# Fitting a nanobody to a Nannocystis DUF3606 protein

A glutamate on one of the target's helices sits in a cradle of serine and proline side chains from the nanobody's CDR2 loop. The target is a DUF3606 domain-containing protein from Nannocystis, possibly just one domain of it.

Target: MTAAKKIRGPHDPKKIDLNHDWELDYWTRELGVTELELREAIRSVGTNDTERVRKHLMGARPEQIITRSA

Starting nanobody: QVQLQESGGGLVQPGGSLRLSCAASGRVPSTYSMSWFRQAPGKEREFVAVAGPSPGSTFYADSVQGRFTVSRDDAKNTVYLQMNSLKPEDTAVYYCAIRYVVNRSEAYAYWGQGTQVTVSA

This is the structural model for those sequences.
């Protein structure tokens, strides 16, 4: 029986906080981006507002990150 | 490692509706997001909608908000795009994409081949 992992939702789903490992896990999985990409997106937008950061990530470069074929 | 297959594109009159499907196969991870993009002739590819892994985690481009609905069937690894109140401006090739991360450090994205949607009188 694994520690069902205290899978914790974000403290405020409208703000992307990355203060703890579980927040990093949640947001990188939720948005499909690496920690580095996520921190850069927040920095570029100048806010951790979830909608603004998500809009930036979806508009900036979704096909450029990694395409792995067989 | 992940293959995507779009379907459901076609010709429809303005005001009509169309439903696109995107099925993922291969080594599909347990946690992923799936999204729709579109590209009209002479324009850049633009984001349309995304369904994230969490329930109710959807986000839409302003141009389609209120007219398009994205949903997913996790049992089939399939995402749908219900397009209502279609306009000629929605004419484009629609692409689906899957995105996921490994250990917070590697992001992967795979794309489908696209399906044509044409809205014309």
């Amino acid at each position: 029986m694994t520690a069902a992992k205290k899978i914790r939702g974000p403290h405020d789903p409208k703000k992307i906080d990355l203060n703890h490992d579980w927040e990093l896990d949640y947001w990188t999985r939720e948005l499909g981006v690496t920690e580095l990409e996520l921190r850069e997106a927040i920095r570029s937008v100048g806010t951790n507002d979830t909608e603004r950061v998500r809009k930036h990530l979806m508009g900036a470069r979704p096909e450029q990150i990694i395409t792995r074929s067989a | 490692q992940v293959q995507l297959q779009e379907s459901g594109g076609g010709l429809v009159q303005p005001g009509g509706s169309l439903r696109l499907s995107c099925a993922a196969s291969g080594r599909v991870p347990s946690t992923y997001s799936m999204s729709w993009f579109r590209q009209a002739p002479g324009k850049e590819r633009e984001f349309v909608a995304v369904a994230g892994p969490s329930p109710g985690s959807t986000f839409y481009a302003d141009s389609v908000q209120g007219r398009f609905t994205v949903s997913r069937d996790d049992a089939k690894n399939t995402v749908y795009l219900q397009m209502n109140s279609l306009k000629p401006e929605d004419t484009a090739v629609y692409y689906c994409a899957i995105r996921y991360v490994v250990n917070r450090s590697e992001a992967y994205a795979y794309w489908g081949q696209g399906t044509q949607v044409t809205v014309s009188a």

Every structure and binding outcome here is computed, and none comes from a measurement. Numbering runs sequentially along each chain, with no antibody scheme.

That glutamate is Glu30. Elsewhere, the binder's CDR3 reaches the target's Asp21 to Glu35 stretch, while its framework meets the target's Lys55, Met58 and Pro62. Each mutant is compared with the parent, the best design so far.

## 1. G52S and R99Y

Following G52S and R99Y, the nanobody is predicted to bind far more weakly, with no reliable placement on the target. The parent's Gly52, in CDR2, grazes the target's Glu30, and its Arg99, in CDR3, hydrogen-bonds to the target's Gly32 backbone. Serine may crowd the first spot, or a rigid ring may fit the second poorly. The parent stays.

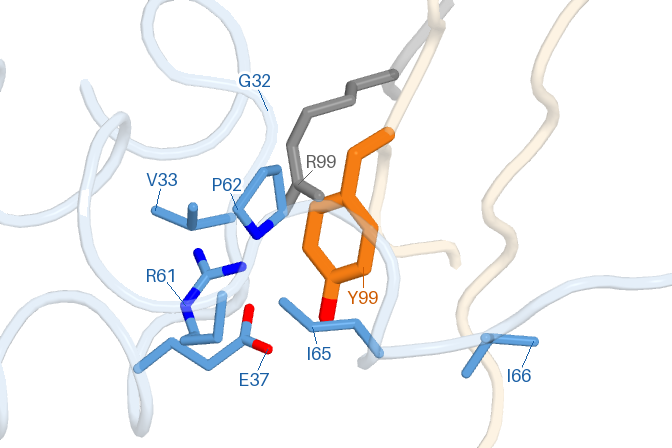
R99Y overlaid on the parent's pose near the target's Gly32 and Arg61, with the old side chain gray, the new one orange and target residues blue. Here and below, any dashes link polar atoms that lie close in one sampled model; the text counts only contacts that most of the models share.

## 2. A107G and Y108L

Together, A107G and Y108L appear binding-neutral in the prediction. CDR3 position 107 only brushes the target around Thr34, and neither tyrosine nor leucine at 108 touches it steadily. The binder's Val50 gains the target's Met58, perhaps offsetting losses that include its Asp62 salt bridge to the target's Lys55. Neither mutation is kept.

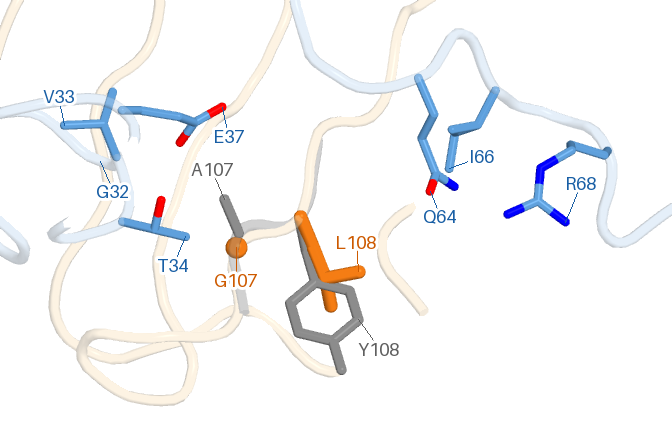
A107G and Y108L, with the target's Thr34, Ile66 and Arg68.

## 3. P53T and Y110F

With P53T and Y110F, the binder ends up with worse predicted binding. Its Thr53 hydrogen-bonds to the target's Glu30, where proline simply rested, but neighboring Ser54 loses its own bond to that glutamate. In CDR3, Phe110 lies against the target's Gln64 and Ile65 instead of Arg68. The new contacts seemingly fail to repay the old ones.

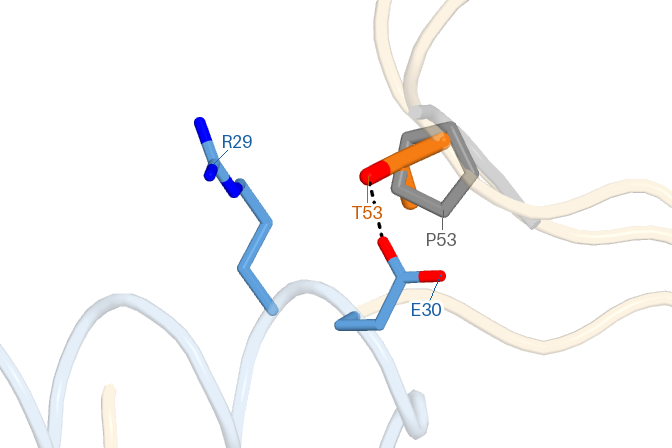
P53T beside the target's Arg29 and Glu30.

## 4. A107D and Y110P

Against the parent, A107D and Y110P likely lose heavily on binding, and no convincing complex emerges. Aspartate brings negative charge to a CDR3 position near the target's Glu37 and Ile66. Proline removes the ring that leaned on the target's Arg68 and constrains the backbone. Either could be responsible.

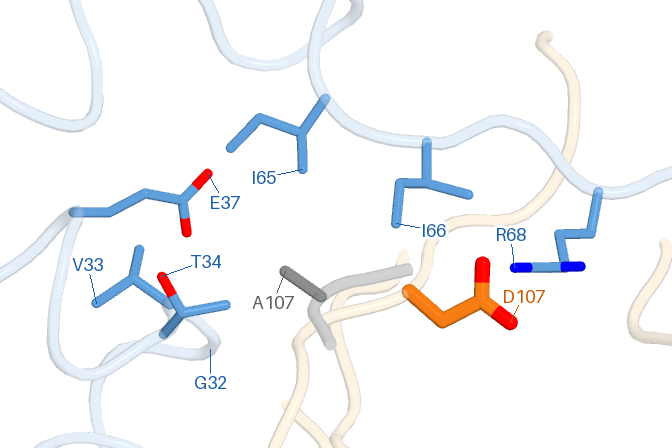
A107D overlaid on the parent's pose, near the target's Glu37, Ile65 and Ile66.

## 5. F59Q and Y100P

F59Q and Y100P are predicted to make a much poorer binder, whose position is uncertain. The parent's Phe59, in CDR2, lies across the target's Glu51, Arg54 and Lys55, whose hydrocarbon stems may suit polar glutamine less well. Its Tyr100 hardly reaches the target's Gly32, but proline there could distort CDR3.

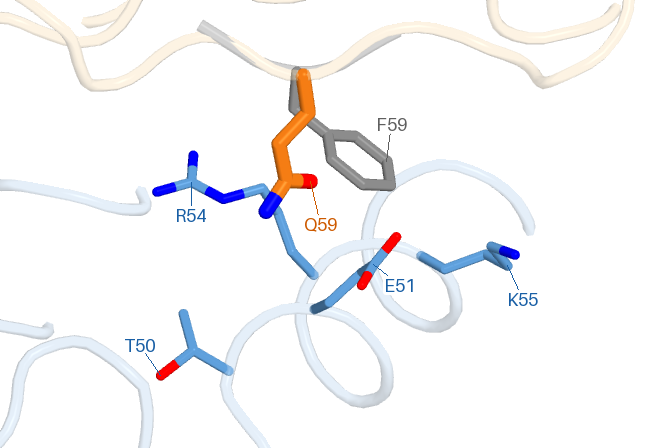
F59Q overlaid on the parent's pose, facing the target's Glu51, Arg54 and Lys55.

## 6. S54K and Y110D

The S54K and Y110D mutant shows a loss in computed affinity. The binder's Lys54 replaces a hydrogen bond to the target's Glu30 with a salt bridge, while Asp110 gives up the contact with the target's Arg68 and just skims Ser69. Both swaps look sensible by charge, but a surface salt bridge may not make up for a lost aromatic contact.

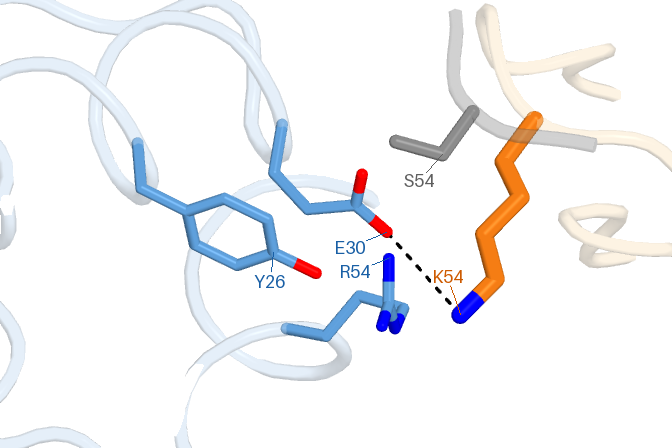
S54K with the target's Tyr26, Glu30 and Arg54.

## 7. P53H and R104T

Following P53H and R104T, predicted binding is weaker. The binder's His53 sits only loosely by the target's Glu30. In CDR3, Thr104 keeps the backbone hydrogen bond to the target's Glu35 and still meets Leu24 and Thr28, but arginine's salt bridges to the target's Asp21 and Asp25 disappear. Leaving those acids unpaired is a plausible cost.

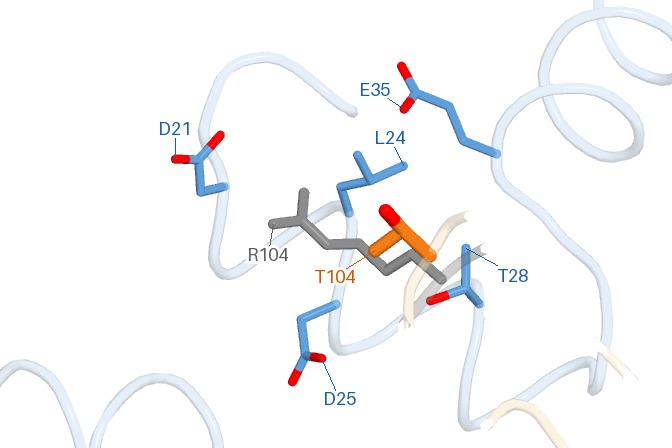
R104T among the target's Asp21, Leu24, Asp25 and Glu35.

## 8. F59W and S105F

Taken together, F59W and S105F appear to strongly disfavor modelled binding, leaving no trustworthy pose. Tryptophan may be too large for the binder's spot against the target's Glu51, Arg54 and Lys55. Phenylalanine also adds bulk to CDR3, where Ser105 only grazed the target's Thr34, so the blame cannot be assigned.

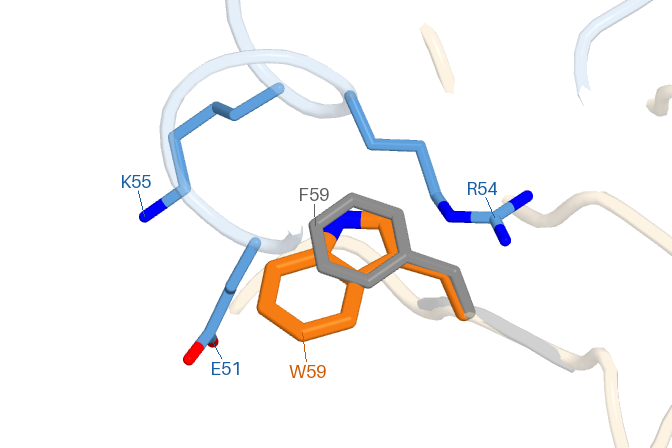
F59W overlaid on the parent's pose, against the target's Glu51, Arg54 and Lys55.

## 9. V101T and A107Y

As for V101T and A107Y, the binder is expected to bind worse. Its Val101 nestles among the target's Thr28, Arg29, Gly32 and Val33, whereas threonine keeps only Gly32 and Val33. Tyr107 does reach the target's Ile66. Threonine has nearly valine's shape, so the result may reflect a hydroxyl sitting where a methyl fits better.

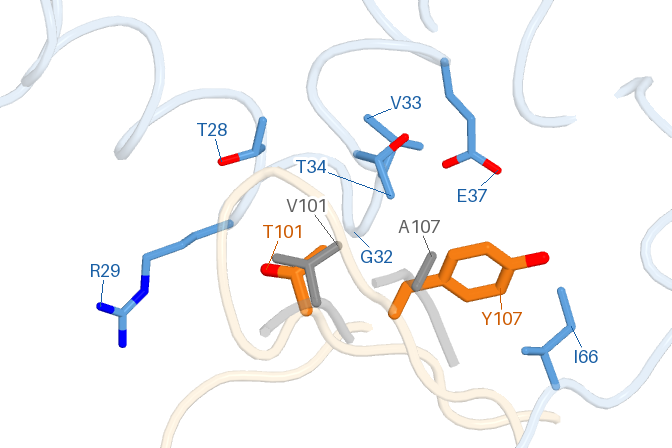
V101T and A107Y, with the target's Thr28, Arg29, Val33 and Ile66.

## 10. R99M and Y108K

Against the parent, R99M and Y108K likely win on binding. Arg99 hydrogen-bonded to the target's Gly32 but held its positive charge near the target's Arg61. Methionine, neutral and flexible, settles against the target's Met58 and Ile65, and the framework's Phe37 and Trp111 join that hydrophobic patch. The binder's Lys108 makes only glancing contact with the target's Arg68, so methionine is the likelier contributor, though it is not tested alone. This mutant becomes the parent.

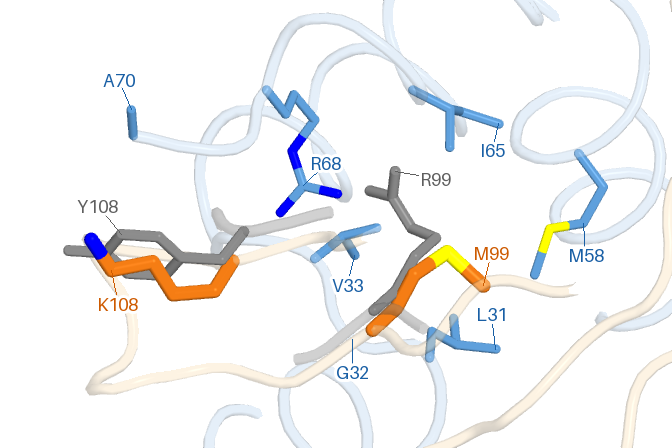
R99M and Y108K, with the target's Met58, Ile65 and Arg68.

## 11. S33R and S54T

S33R and S54T are predicted to leave a far poorer binder. In CDR1, Arg33 reaches the target's Leu31 backbone and Met58, going well beyond serine's light touch. But Thr54 fails to hydrogen-bond to the target's Glu30, and the binder's Pro53 and Ser57 lose hold of it too. Dismantling that cradle probably outweighs the gains.

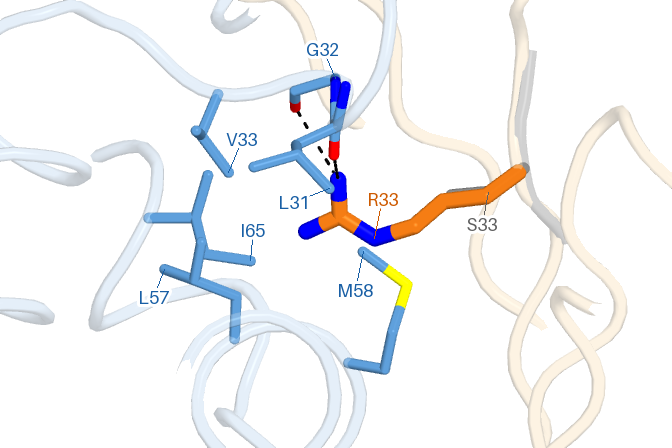
S33R near the target's Leu31 and Met58, with the parent laid onto the mutant's pose.

## 12. T31V and A109D

The T31V and A109D mutant suffers a large loss in predicted affinity and has no dependable pose. The parent's Thr31, in CDR1, now only skims the target's Arg29, and its Ala109, in CDR3, makes a backbone hydrogen bond with the target's Ser69. Aspartate could in principle keep that bond, so the contacts do not explain the drop.

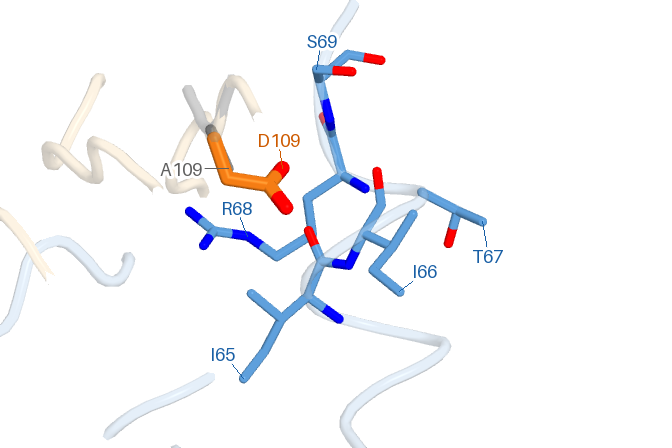
A109D overlaid on the parent's pose, along the target's Ile65 to Ser69.

## 13. G52D and F59Y

Following G52D and F59Y, modelled binding is much weaker, and the nanobody cannot be placed with confidence. Asp52 would put an acid beside the target's Glu30, while Tyr59 adds a hydroxyl to the ring facing the target's Arg54 and Lys55. Both replacements for the binder's Gly52 accompany large losses, hinting that there is little room there.

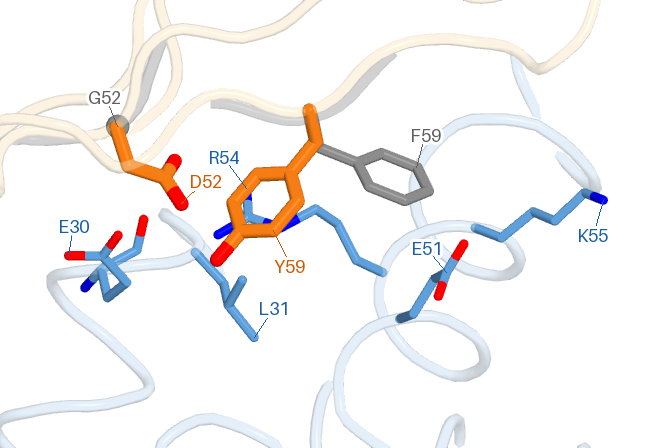
F59Y and G52D overlaid on the parent's pose, with the target's Glu30, Arg54 and Lys55.

## 14. M99G and E106M

As a pair, M99G and E106M appear to disfavor binding sharply, with no credible complex predicted. Glycine removes the binder side chain that rests on the target's Met58 and Ile65, probably leaving a gap and loosening CDR3. The binder's Glu106 merely brushed the target's Thr34, making it the less obvious suspect.

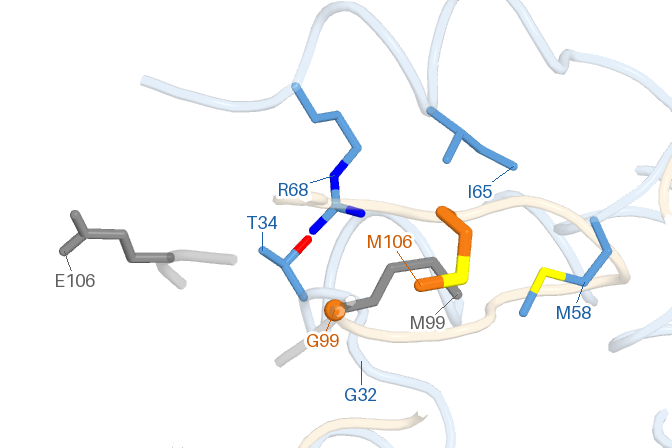
M99G and E106M overlaid on the parent's pose, with the target's Thr34, Met58 and Ile65.

## 15. S57L and R104K

With S57L and R104K, predicted binding ends up worse. The binder's Leu57 rests on the target's Glu30 and makes a backbone hydrogen bond with the target's Arg54, but loses serine's bond to the glutamate. Lys104 keeps its charge yet bridges neither of the target's Asp21 and Asp25, suggesting that arginine's reach and broad tip matter.

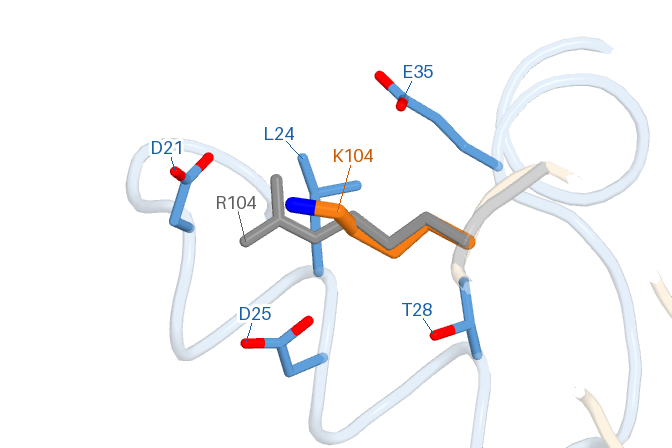
R104K with the target's Asp21, Leu24 and Asp25.

## 16. V101S and A109H

Against the parent, V101S and A109H likely lose on binding. Of valine's partners on the target, Ser101 retains only Thr28. The binder's His109 drops the backbone bond to the target's Ser69 and makes only faint contacts around Ile65. As with threonine, a polar residue at 101 seems to fill its niche poorly.

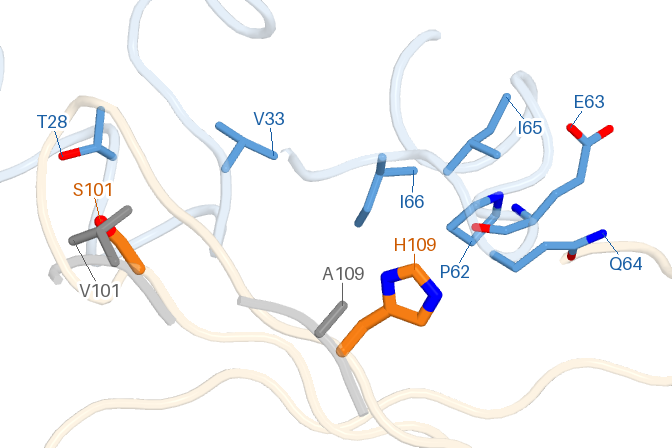
V101S and A109H, with the target's Thr28, Val33, Pro62 and Ile65.

## 17. P53K and S57E

P53K and S57E are predicted to give a much poorer binder with no settled pose. Both alter CDR2 residues that hold the target's Glu30. Glu57 would replace a hydrogen-bond donor with a repelling charge, and Lys53 sacrifices proline's rigidity close to the target's positive Arg29.

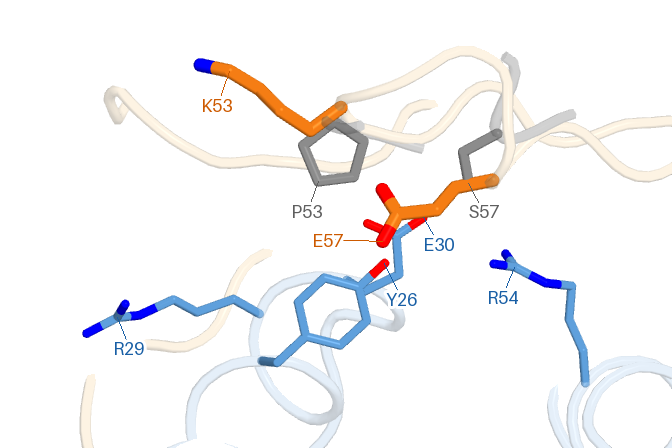
S57E and P53K overlaid on the parent's pose, around the target's Arg29, Glu30 and Arg54.

## 18. S33V and F59L

The S33V and F59L mutant shows a gain in computed affinity. The binder's Val33 sits against the target's Leu31, which serine hardly touched. Leu59 keeps phenylalanine's contacts with the target's Glu51, Arg54 and Lys55, and the binder's Ser57 adds a backbone hydrogen bond with that arginine. Compact nonpolar side chains seem to suit both spots, though their shares cannot be separated. This is the new parent.

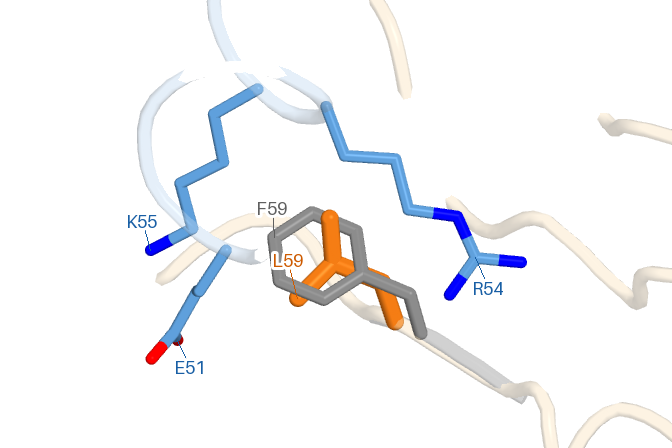
F59L against the target's Glu51, Arg54 and Lys55.

## 19. S35G and E106L

Following S35G and E106L, the nanobody is predicted to bind more strongly. In CDR1, Gly35 gives up a faint contact with the target's Met58, and Leu106 grazes the target's Thr34 just as glutamate did. The binder's Phe37 also loses the target's Met58, and its Leu59 loses Glu51. These contacts do not explain the gain, although removing an acid near the target's Glu35 and Glu37 might help. Both mutations are kept.

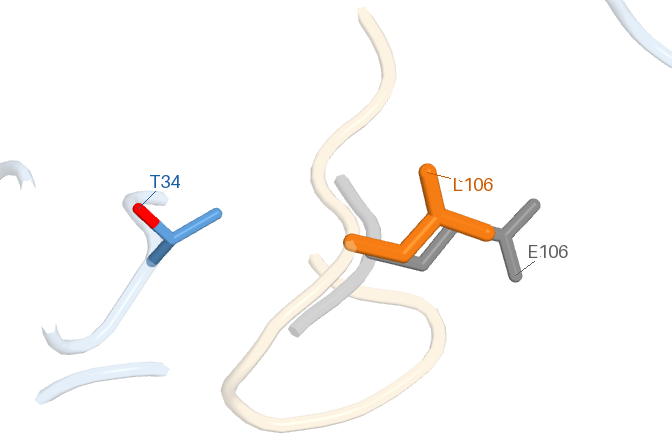
E106L beside the target's Thr34.

## What this target wants

The best design carries S33V, S35G, F59L, R99M, E106L and Y108K. It has a confidently modelled interface and is predicted to bind far better than the starting nanobody.

Final nanobody: QVQLQESGGGLVQPGGSLRLSCAASGRVPSTYVMGWFRQAPGKEREFVAVAGPSPGSTLYADSVQGRFTVSRDDAKNTVYLQMNSLKPEDTAVYYCAIMYVVNRSLAKAYWGQGTQVTVSA

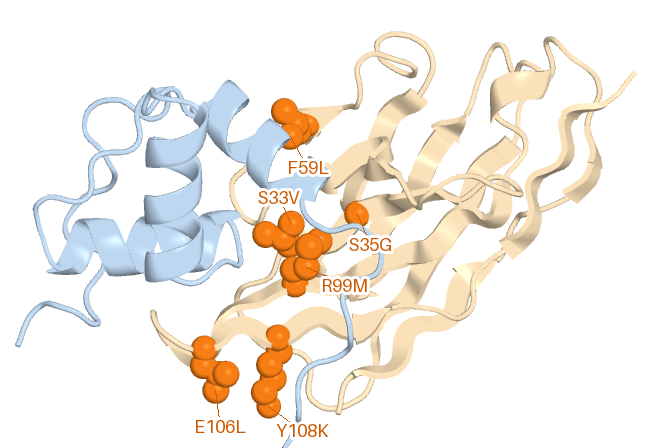
The final complex, with the target pale blue, the binder pale orange and side chains that differ from the start as orange spheres.

Because mutations come in pairs, each preference is an inference. Around the target's Glu30, the predictions favor a compact CDR2, with Gly52, Pro53 and the hydrogen-bonding Ser54 and Ser57. In CDR3 they favor arginine at 104 for the target's Asp21 and Asp25, and valine at 101 for the niche between the target's Thr28 and Val33.

They also favor moderately sized nonpolar residues on the binder: Met99 against the target's Met58 and Arg61, Val33 against Leu31, and Leu59 along Arg54 and Lys55. The binder's Phe47 and Val50 help cover the target's Met58, and its Asp62 pairs with the target's Lys55, though none of these is varied.

The predictions disfavor acids or added bulk in the cradle around the target's Glu30. On the binder, they also argue against polar residues at 101, shorter ones at 104, glycine or tyrosine at 99, and anything larger than phenylalanine or more polar at 59.